**Supplementary Note: Sequence changes in a 72-residue minibinder against a TIGR02678 family protein**

The target is a TIGR02678 family protein, and the sequence shown may be only one domain of it. Structures and outcomes alike are computed, not measured: a model predicts each interface and estimates how binding shifts, so whether any design really binds is unknown.

Target sequence: MRIKPVPEPPADLAELAAFQRAVPLVPGSTDDCCARLRDRRDLPNRQRANDWLAFLRTLGLVRETPRGFVRADAEPTPESVRSGLREGVLFVPEALSLLRAASPAEPVTPATLLAATRESVPRHDRARDPEWERSWRDRADRLLRWLALVDLAAPVERDGDGPADGGRERGYVAGDALSDA

Starting binder sequence: SEEEELEERVEELYEELLEEAEEQLRRARRRGDRAAMREIAEMTQEVWNKFAAELPPSARNRRRFRRLMRQV

Structure prediction before any mutation:
């Protein structure tokens, strides 16, 4: 089953490894692991920490045991993160399909990904949140940035690429790790 | 050298394990939870044995580990 939460991507894999290291070597409860993530990674609340814990598990960076969550042995690599995203994160296969067909003239944006996946957004999420489209558009943005972190997506360069262009969504095409496959 | 880097990383893992175990035991002792203390000690021993199969701990960390386990 693919997971829904996608946290704010870190700046690089070294920072991802820092999230991994917040999870202990001796198995800890969900509450203990969330507290460590909040304290060590300055996350604003337990929900954000819990989303991170689930995401780290999905990427294979954390293991769930009968005694709690524990840090996995291997540090993150670009390939291991790509595999985790492809296999465990909701809508990544759809995003990759769109990216393979994209061009700088017609890039994939968060709106593009939402439009392609809106019928597949779980009915519960649509029914209980009247602003679900904005929530899932924000998630699509984070997902594309995760894919860019590991070179499955590449941002399209724009004229006037600065703070003043903040109303326009960033577009993406296939990254080197996707194009070379 | 690569061997020196590995030894340093493994030694850091031993130190991190002991710090975690000490913190968890302190919390369990404060709430009077002796069953949790025994579980923490057991899990710490398991992780310790896993690291020791790769590279032996320093004499300092061996003494620290024995001191920790005596608390249980």
């Amino acid at each position: 089953m693919r997971i829904k939460p996608v946290p704010e991507p870190p700046a690089d894999l070294a920072e991802l490894a820092a999230f991994q290291r917040a999870v202990p070597l001796v198995p800890g409860s969900t509450d203990d692991c969330c507290a460590r993530l909040r304290d060590r990674r300055d996350l604003p609340n337990r929900q954000r920490a819990n989303d991170w814990l689930a995401f780290l598990r999905t990427l294979g960076l954390v293991r769930e045991t009968p005694r709690g969550f524990v840090r996995a042995d291997a540090e993150p690599t670009p390939e291991s993160v790509r595999s985790g995203l492809r296999e465990g994160v909701l809508f990544v296969p759809e995003a990759l399909s769109l990216l393979r067909a994209a061009s700088p003239a017609e890039p994939v944006t968060p709106a593009t990904l939402l439009a392609a996946t809106r019928e597949s957004v779980p009915r519960h999420d649509r029914a209980r949140d009247p602003e679900w489209e904005r929530s899932w558009r924000d998630r699509a943005d984070r997902l594309l940035r995760w894919l860019a972190l590991v070179d499955l997506a590449a941002p399209v360069e724009r004229d006037g690429d600065g703070p003043a262009d903040g109303g326009r969504e960033r577009g993406y095409v296939a990254g080197d790790a996707l194009s070379d496959a | 050298s690569e061997e020196e880097e590995l030894e340093e990383r493994v030694e850091e893992l031993y130190e991190e394990l002991l710090e975690e175990a000490e913190e968890q035991l302190r919390r369990a002792r404060r709430r009077g939870d002796r069953a949790a203390m025994r579980e923490i000690a057991e899990m710490t021993q398991e992780v310790w044995n896993k690291f020791a199969a790769e590279l032996p701990p320093s004499a300092r960390n061996r003494r620290r580990f024995r001191r920790l386990m005596r608390q249980v």

The starting design lays its first two helices against the target. At the centre is a target loop, Pro24 to Gly28, flanked by several target arginines. From binder helix 1, Glu16 and Leu17 pack on target Leu25. Glu20 packs on Pro24 and Leu25, hydrogen-bonds to the backbone of Leu25 and Val26, and forms salt bridges with Arg36 and Arg71. From binder helix 2, Met43 packs on target Val26, Pro27 and Arg67, Glu46 pairs with Arg67, Lys50 pairs with Asp73 while sitting near the like-charged Arg63, and Phe51 packs on Leu25. Glu16 also pairs with Arg71. Each design below carries one change and is compared with the running best, which at first is this starting design.

1. Design 1 carries E16D, on binder helix 1. Swap in E16D and the binder is predicted to end up a weaker binder, so the starting design remains the running best. Glu16 packs on target Leu25 and forms a salt bridge with target Arg71. The model cannot place Asp16 reliably. Aspartate keeps the negative charge but is shorter, so it probably reaches both partners less well.

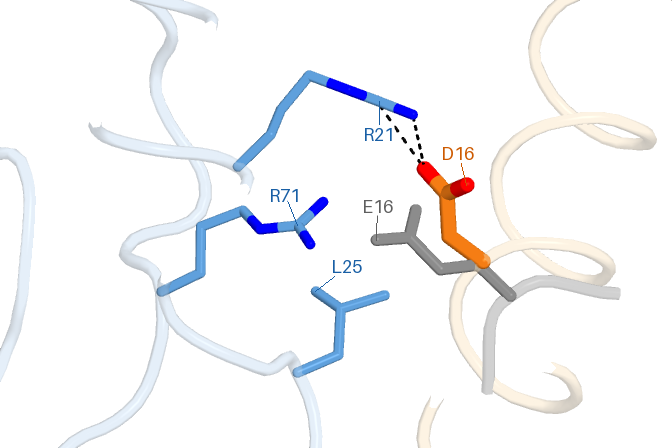
Close-up of E16D on the binder, with the old side chain in gray, the new one in orange, and target residues Arg21, Leu25 and Arg71 in blue. The close-ups each come from a single predicted structure, whose polar contacts are dashed; a bond that most other predictions lack is treated as absent in the text.

2. Design 2 carries Q24D, two helical turns further along helix 1. All told, the Q24D variant is predicted to bind the target more weakly, and it is not carried forward. Gln24 makes only light contact with target Val26 and Pro27, and the position of Asp24 is uncertain. A likely reason is that the shorter side chain extends less far toward the loop.

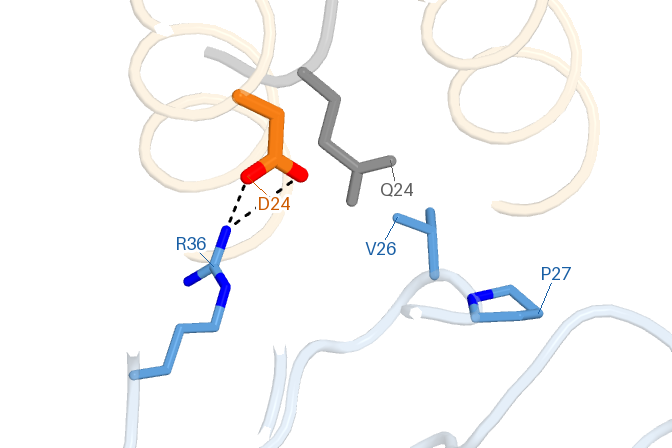
Close-up of Q24D on the binder, with target residues Val26, Pro27 and Arg36.

3. Design 3 carries L13W, near the middle of helix 1. Provided L13W is present, the binder's hold on the target is predicted to loosen greatly, and the running best is unchanged. Leu13 only grazes target Leu25 and Arg71. No dependable placement emerges for Trp13, whose much larger side chain may be hard to accommodate here.

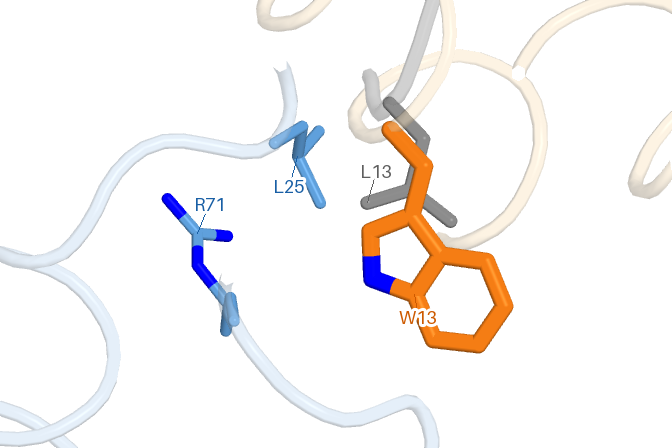
Close-up of L13W on the binder, with target residues Leu25 and Arg71.

4. Design 4 carries E46K, on helix 2. The E46K variant's affinity for the target is estimated to be lower than that of the running best, which therefore stands. Glu46 forms a salt bridge with target Arg67. Lys46 has no well-defined position in the model, but the change replaces an attractive charge with one that should repel the arginine.

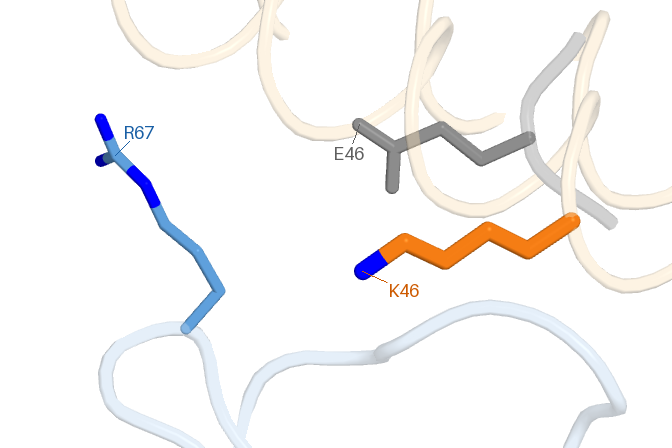
Close-up of E46K on the binder, with target residue Arg67.

5. Design 5 returns to position 16 with E16W. The E16W variant is predicted to associate with the target far less readily than the running best, and it is set aside. Glu16 packs on target Leu25 and pairs with Arg71, while Trp16 cannot be placed with confidence. Tryptophan has no negative charge to offer the arginine, which probably contributes to the loss.

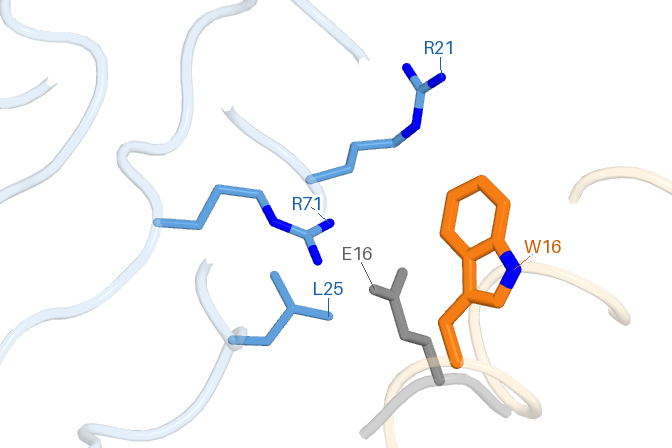
Close-up of E16W on the binder, with target residues Arg21, Leu25 and Arg71.

6. Design 6 carries L17N, beside position 16 on helix 1. Swap in L17N and the binder is predicted to end up a much weaker binder, so the running best is kept. Leu17 packs on target Leu25, a contact between two greasy side chains. Asn17 is left without a trustworthy position, and its polar side chain is presumably a poor match for that leucine.

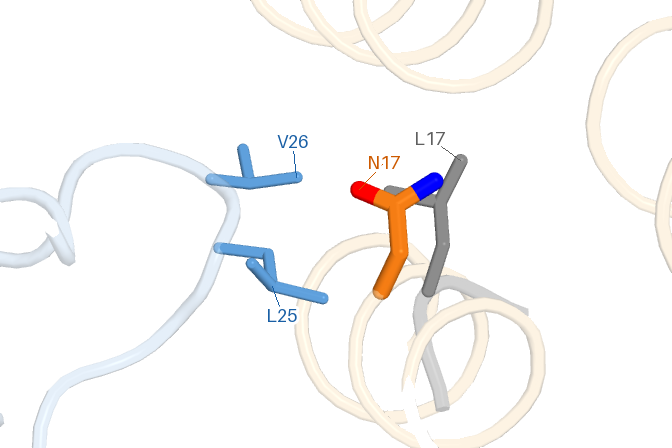
Close-up of L17N on the binder, with target residues Leu25 and Val26.

7. Design 7 carries E20L, one turn beyond position 16. All told, the E20L variant is predicted to bind the target far more weakly, and the change is dropped. Glu20 packs on target Pro24 and Leu25, hydrogen-bonds to the backbone of Leu25 and Val26, and pairs with Arg36 and Arg71. The model does not settle on a position for Leu20. Leucine can form neither the salt bridges nor the side-chain hydrogen bonds, which likely explains much of the cost.

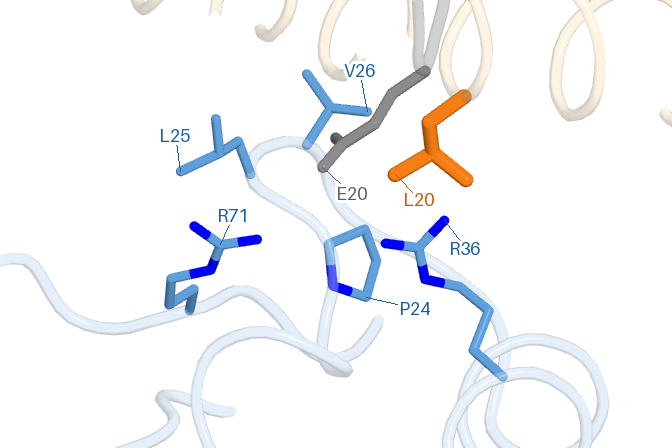
Close-up of E20L on the binder, with target residues Pro24, Leu25, Val26, Arg36 and Arg71.

8. Design 8 carries F51V, on helix 2. Provided F51V is present, the binder's hold on the target is predicted to loosen, and the starting design is still the running best. Phe51 packs on target Leu25, whereas Val51 keeps no lasting contact with the target. Valine is also greasy, so its smaller size is the probable problem.

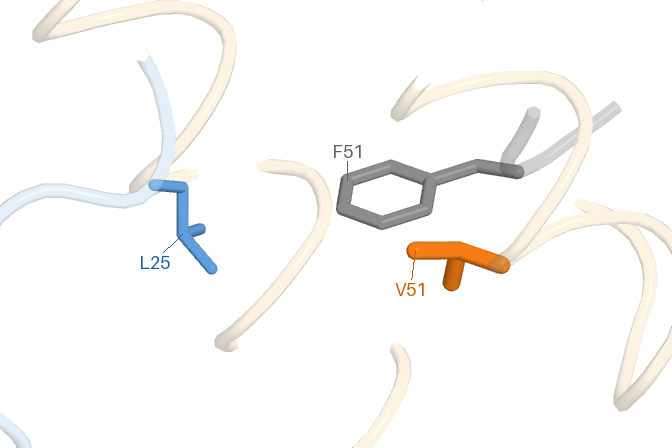
Close-up of F51V on the binder, with target residue Leu25.

9. Design 9 carries E16M, a third substitution at position 16. The E16M variant's affinity for the target is estimated to be lower than that of the running best, and it is not adopted. Glu16 packs on target Leu25 and pairs with Arg71, while the placement of Met16 is unclear. Methionine is long and could suit the leucine, but it lacks the charge for the arginine, which may be what counts.

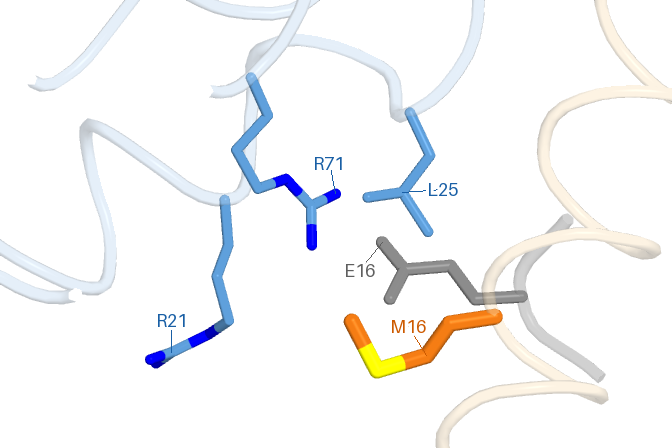
Close-up of E16M on the binder, with target residues Arg21, Leu25 and Arg71.

10. Design 10 carries T44I, on helix 2. The T44I variant is predicted to associate with the target more readily than the running best, and it becomes the new running best. Thr44 lightly touches target Val26, and so does Ile44. The listed contact is the same before and after, so it does not explain the gain. Isoleucine's greasier side chain beside a valine is one plausible contributor.

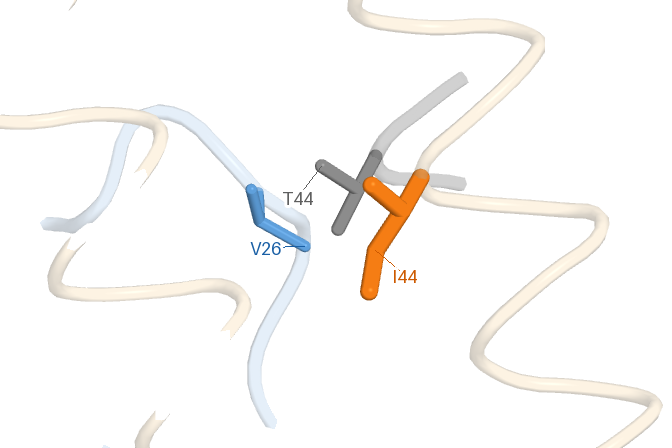
Close-up of T44I on the binder, with target residue Val26.

11. Design 11 repeats E16D, now with Ile44 in place. Swap in E16D and the binder is predicted to end up a much weaker binder, so the T44I design remains the running best. Glu16 again packs on target Leu25 and pairs with Arg71, and Asp16 again has no reliable position. The shorter acid seems no better suited in this background.

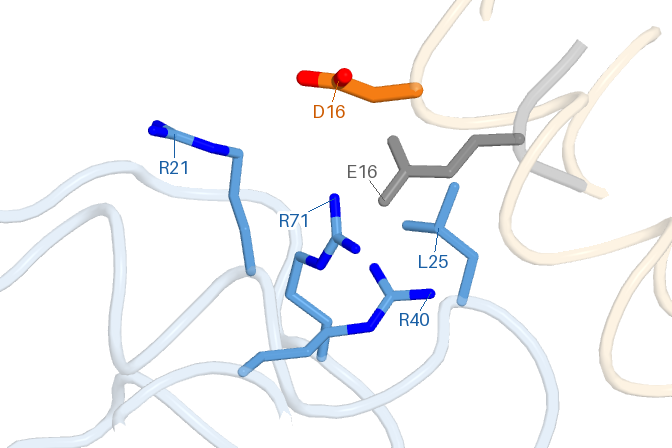
Close-up of E16D on the binder carrying Ile44, with target residues Arg21, Leu25, Arg40 and Arg71.

12. Design 12 carries Q24R, also on the T44I background. All told, the Q24R variant is predicted to bind the target far more strongly, and it takes over as the running best. Gln24 hydrogen-bonds to the backbone of target Pro27, and Arg24 does so to both Val26 and Pro27. Binder Ile44 and Val47 now pack on Val26 as well. In exchange, Glu20 loses its salt bridge with target Arg36, and binder Arg27 loses one with target Asp32. The longer side chain's extra hold on the loop probably outweighs these losses.

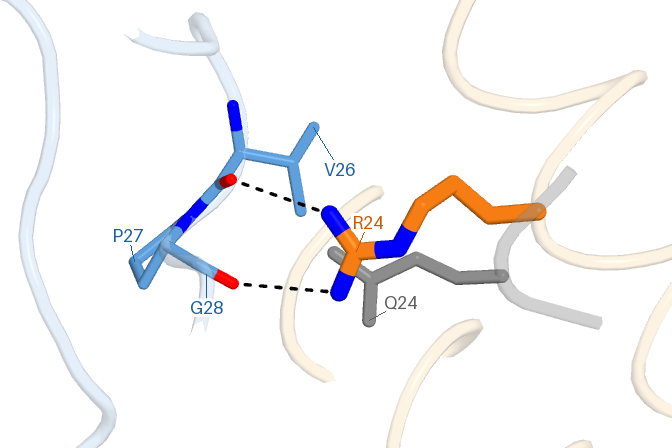
Close-up of Q24R on the binder, with target residues Val26, Pro27 and Gly28.

13. Design 13 carries R9K, early in helix 1. Provided R9K is present, the binder's hold on the target is predicted to stay about the same, and the running best is retained. Arg9 forms a salt bridge with target Glu75, while Lys9 keeps no steady contact despite having the same charge. This salt bridge apparently adds little to the predicted binding.

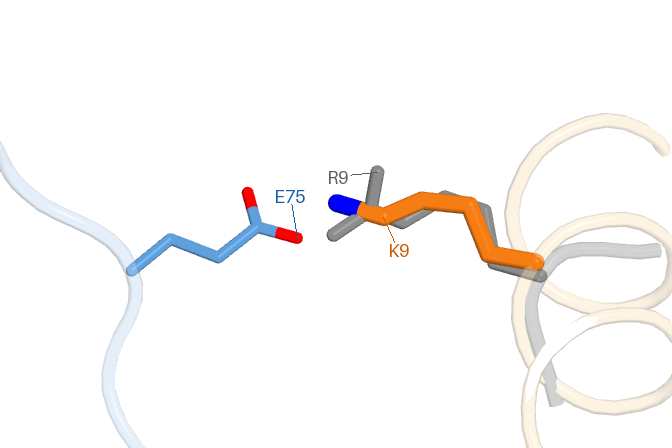
Close-up of R9K on the binder, with target residue Glu75.

14. Design 14 carries R24S, which tests position 24 again. The R24S variant's affinity for the target is estimated to be far lower than that of the running best, so Arg24 stays. Arg24 hydrogen-bonds to the backbone of target Val26 and Pro27, and Ser24 makes no lasting contact. Glu20 regains its salt bridge with target Arg36 but no longer packs on Val26. Serine is polar but small, so it probably cannot reach the loop.

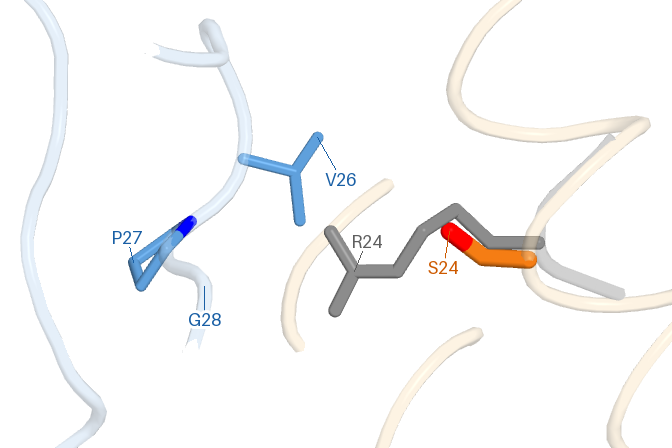
Close-up of R24S on the binder, with target residues Val26, Pro27 and Gly28.

15. Design 15 carries R67E, on binder helix 3. The R67E variant is predicted to associate with the target about as readily as the running best, and it is not carried forward. Neither binder Arg67 nor Glu67 holds a steady contact with the target, so even a reversal of charge has little to act on.

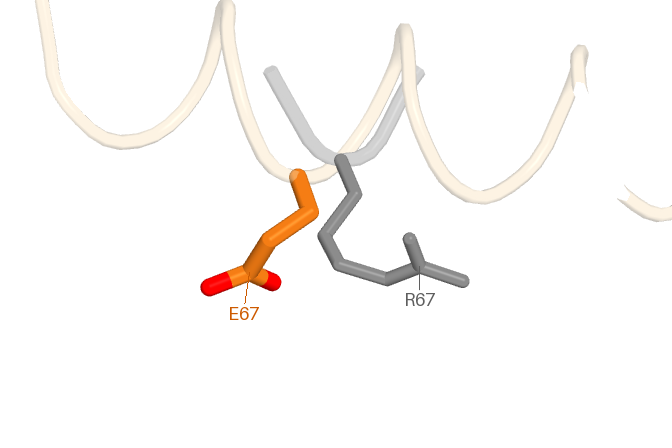
Close-up of R67E on the binder, where no target residue is close enough to be drawn.

The best design overall is therefore the starting sequence with T44I + Q24R, predicted to bind far more strongly than the start.

Final binder sequence: SEEEELEERVEELYEELLEEAEERLRRARRRGDRAAMREIAEMIQEVWNKFAAELPPSARNRRRFRRLMRQV

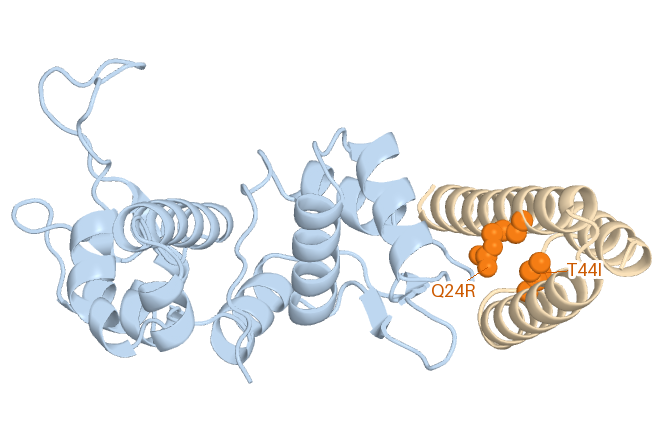
The whole final complex, with the target in pale blue, the binder in pale orange, and the side chains that differ from the start as orange spheres.

What this target seems to want is a binder that grips its Pro24 to Pro27 loop and answers the arginines around it. On helix 1, the predictions favor glutamate at position 16: a shorter acid, an aromatic and an uncharged long side chain all score worse, which suggests that length and negative charge both matter. Glutamate is also favored at position 20, and leucine at 17, where it meets target Leu25. Position 24 favors a long side chain able to hydrogen-bond to the loop's backbone. Arginine is predicted to be best there, glutamine is weaker, and the short aspartate and serine each fall below the design they were tested against.

On helix 2, the predictions favor an acid at position 46 facing target Arg67, a large aromatic at 51 against Leu25, and isoleucine at 44 near Val26, though the reason for that last gain is less certain. The changes to avoid are lysine at 46, tryptophan at 13, and small or polar replacements where a greasy side chain meets Leu25. Positions 9 and 67 look tolerant of the single change tried at each. Other contacts, such as Met43 with the loop and Lys50 with Asp73, were never varied, so their importance remains open.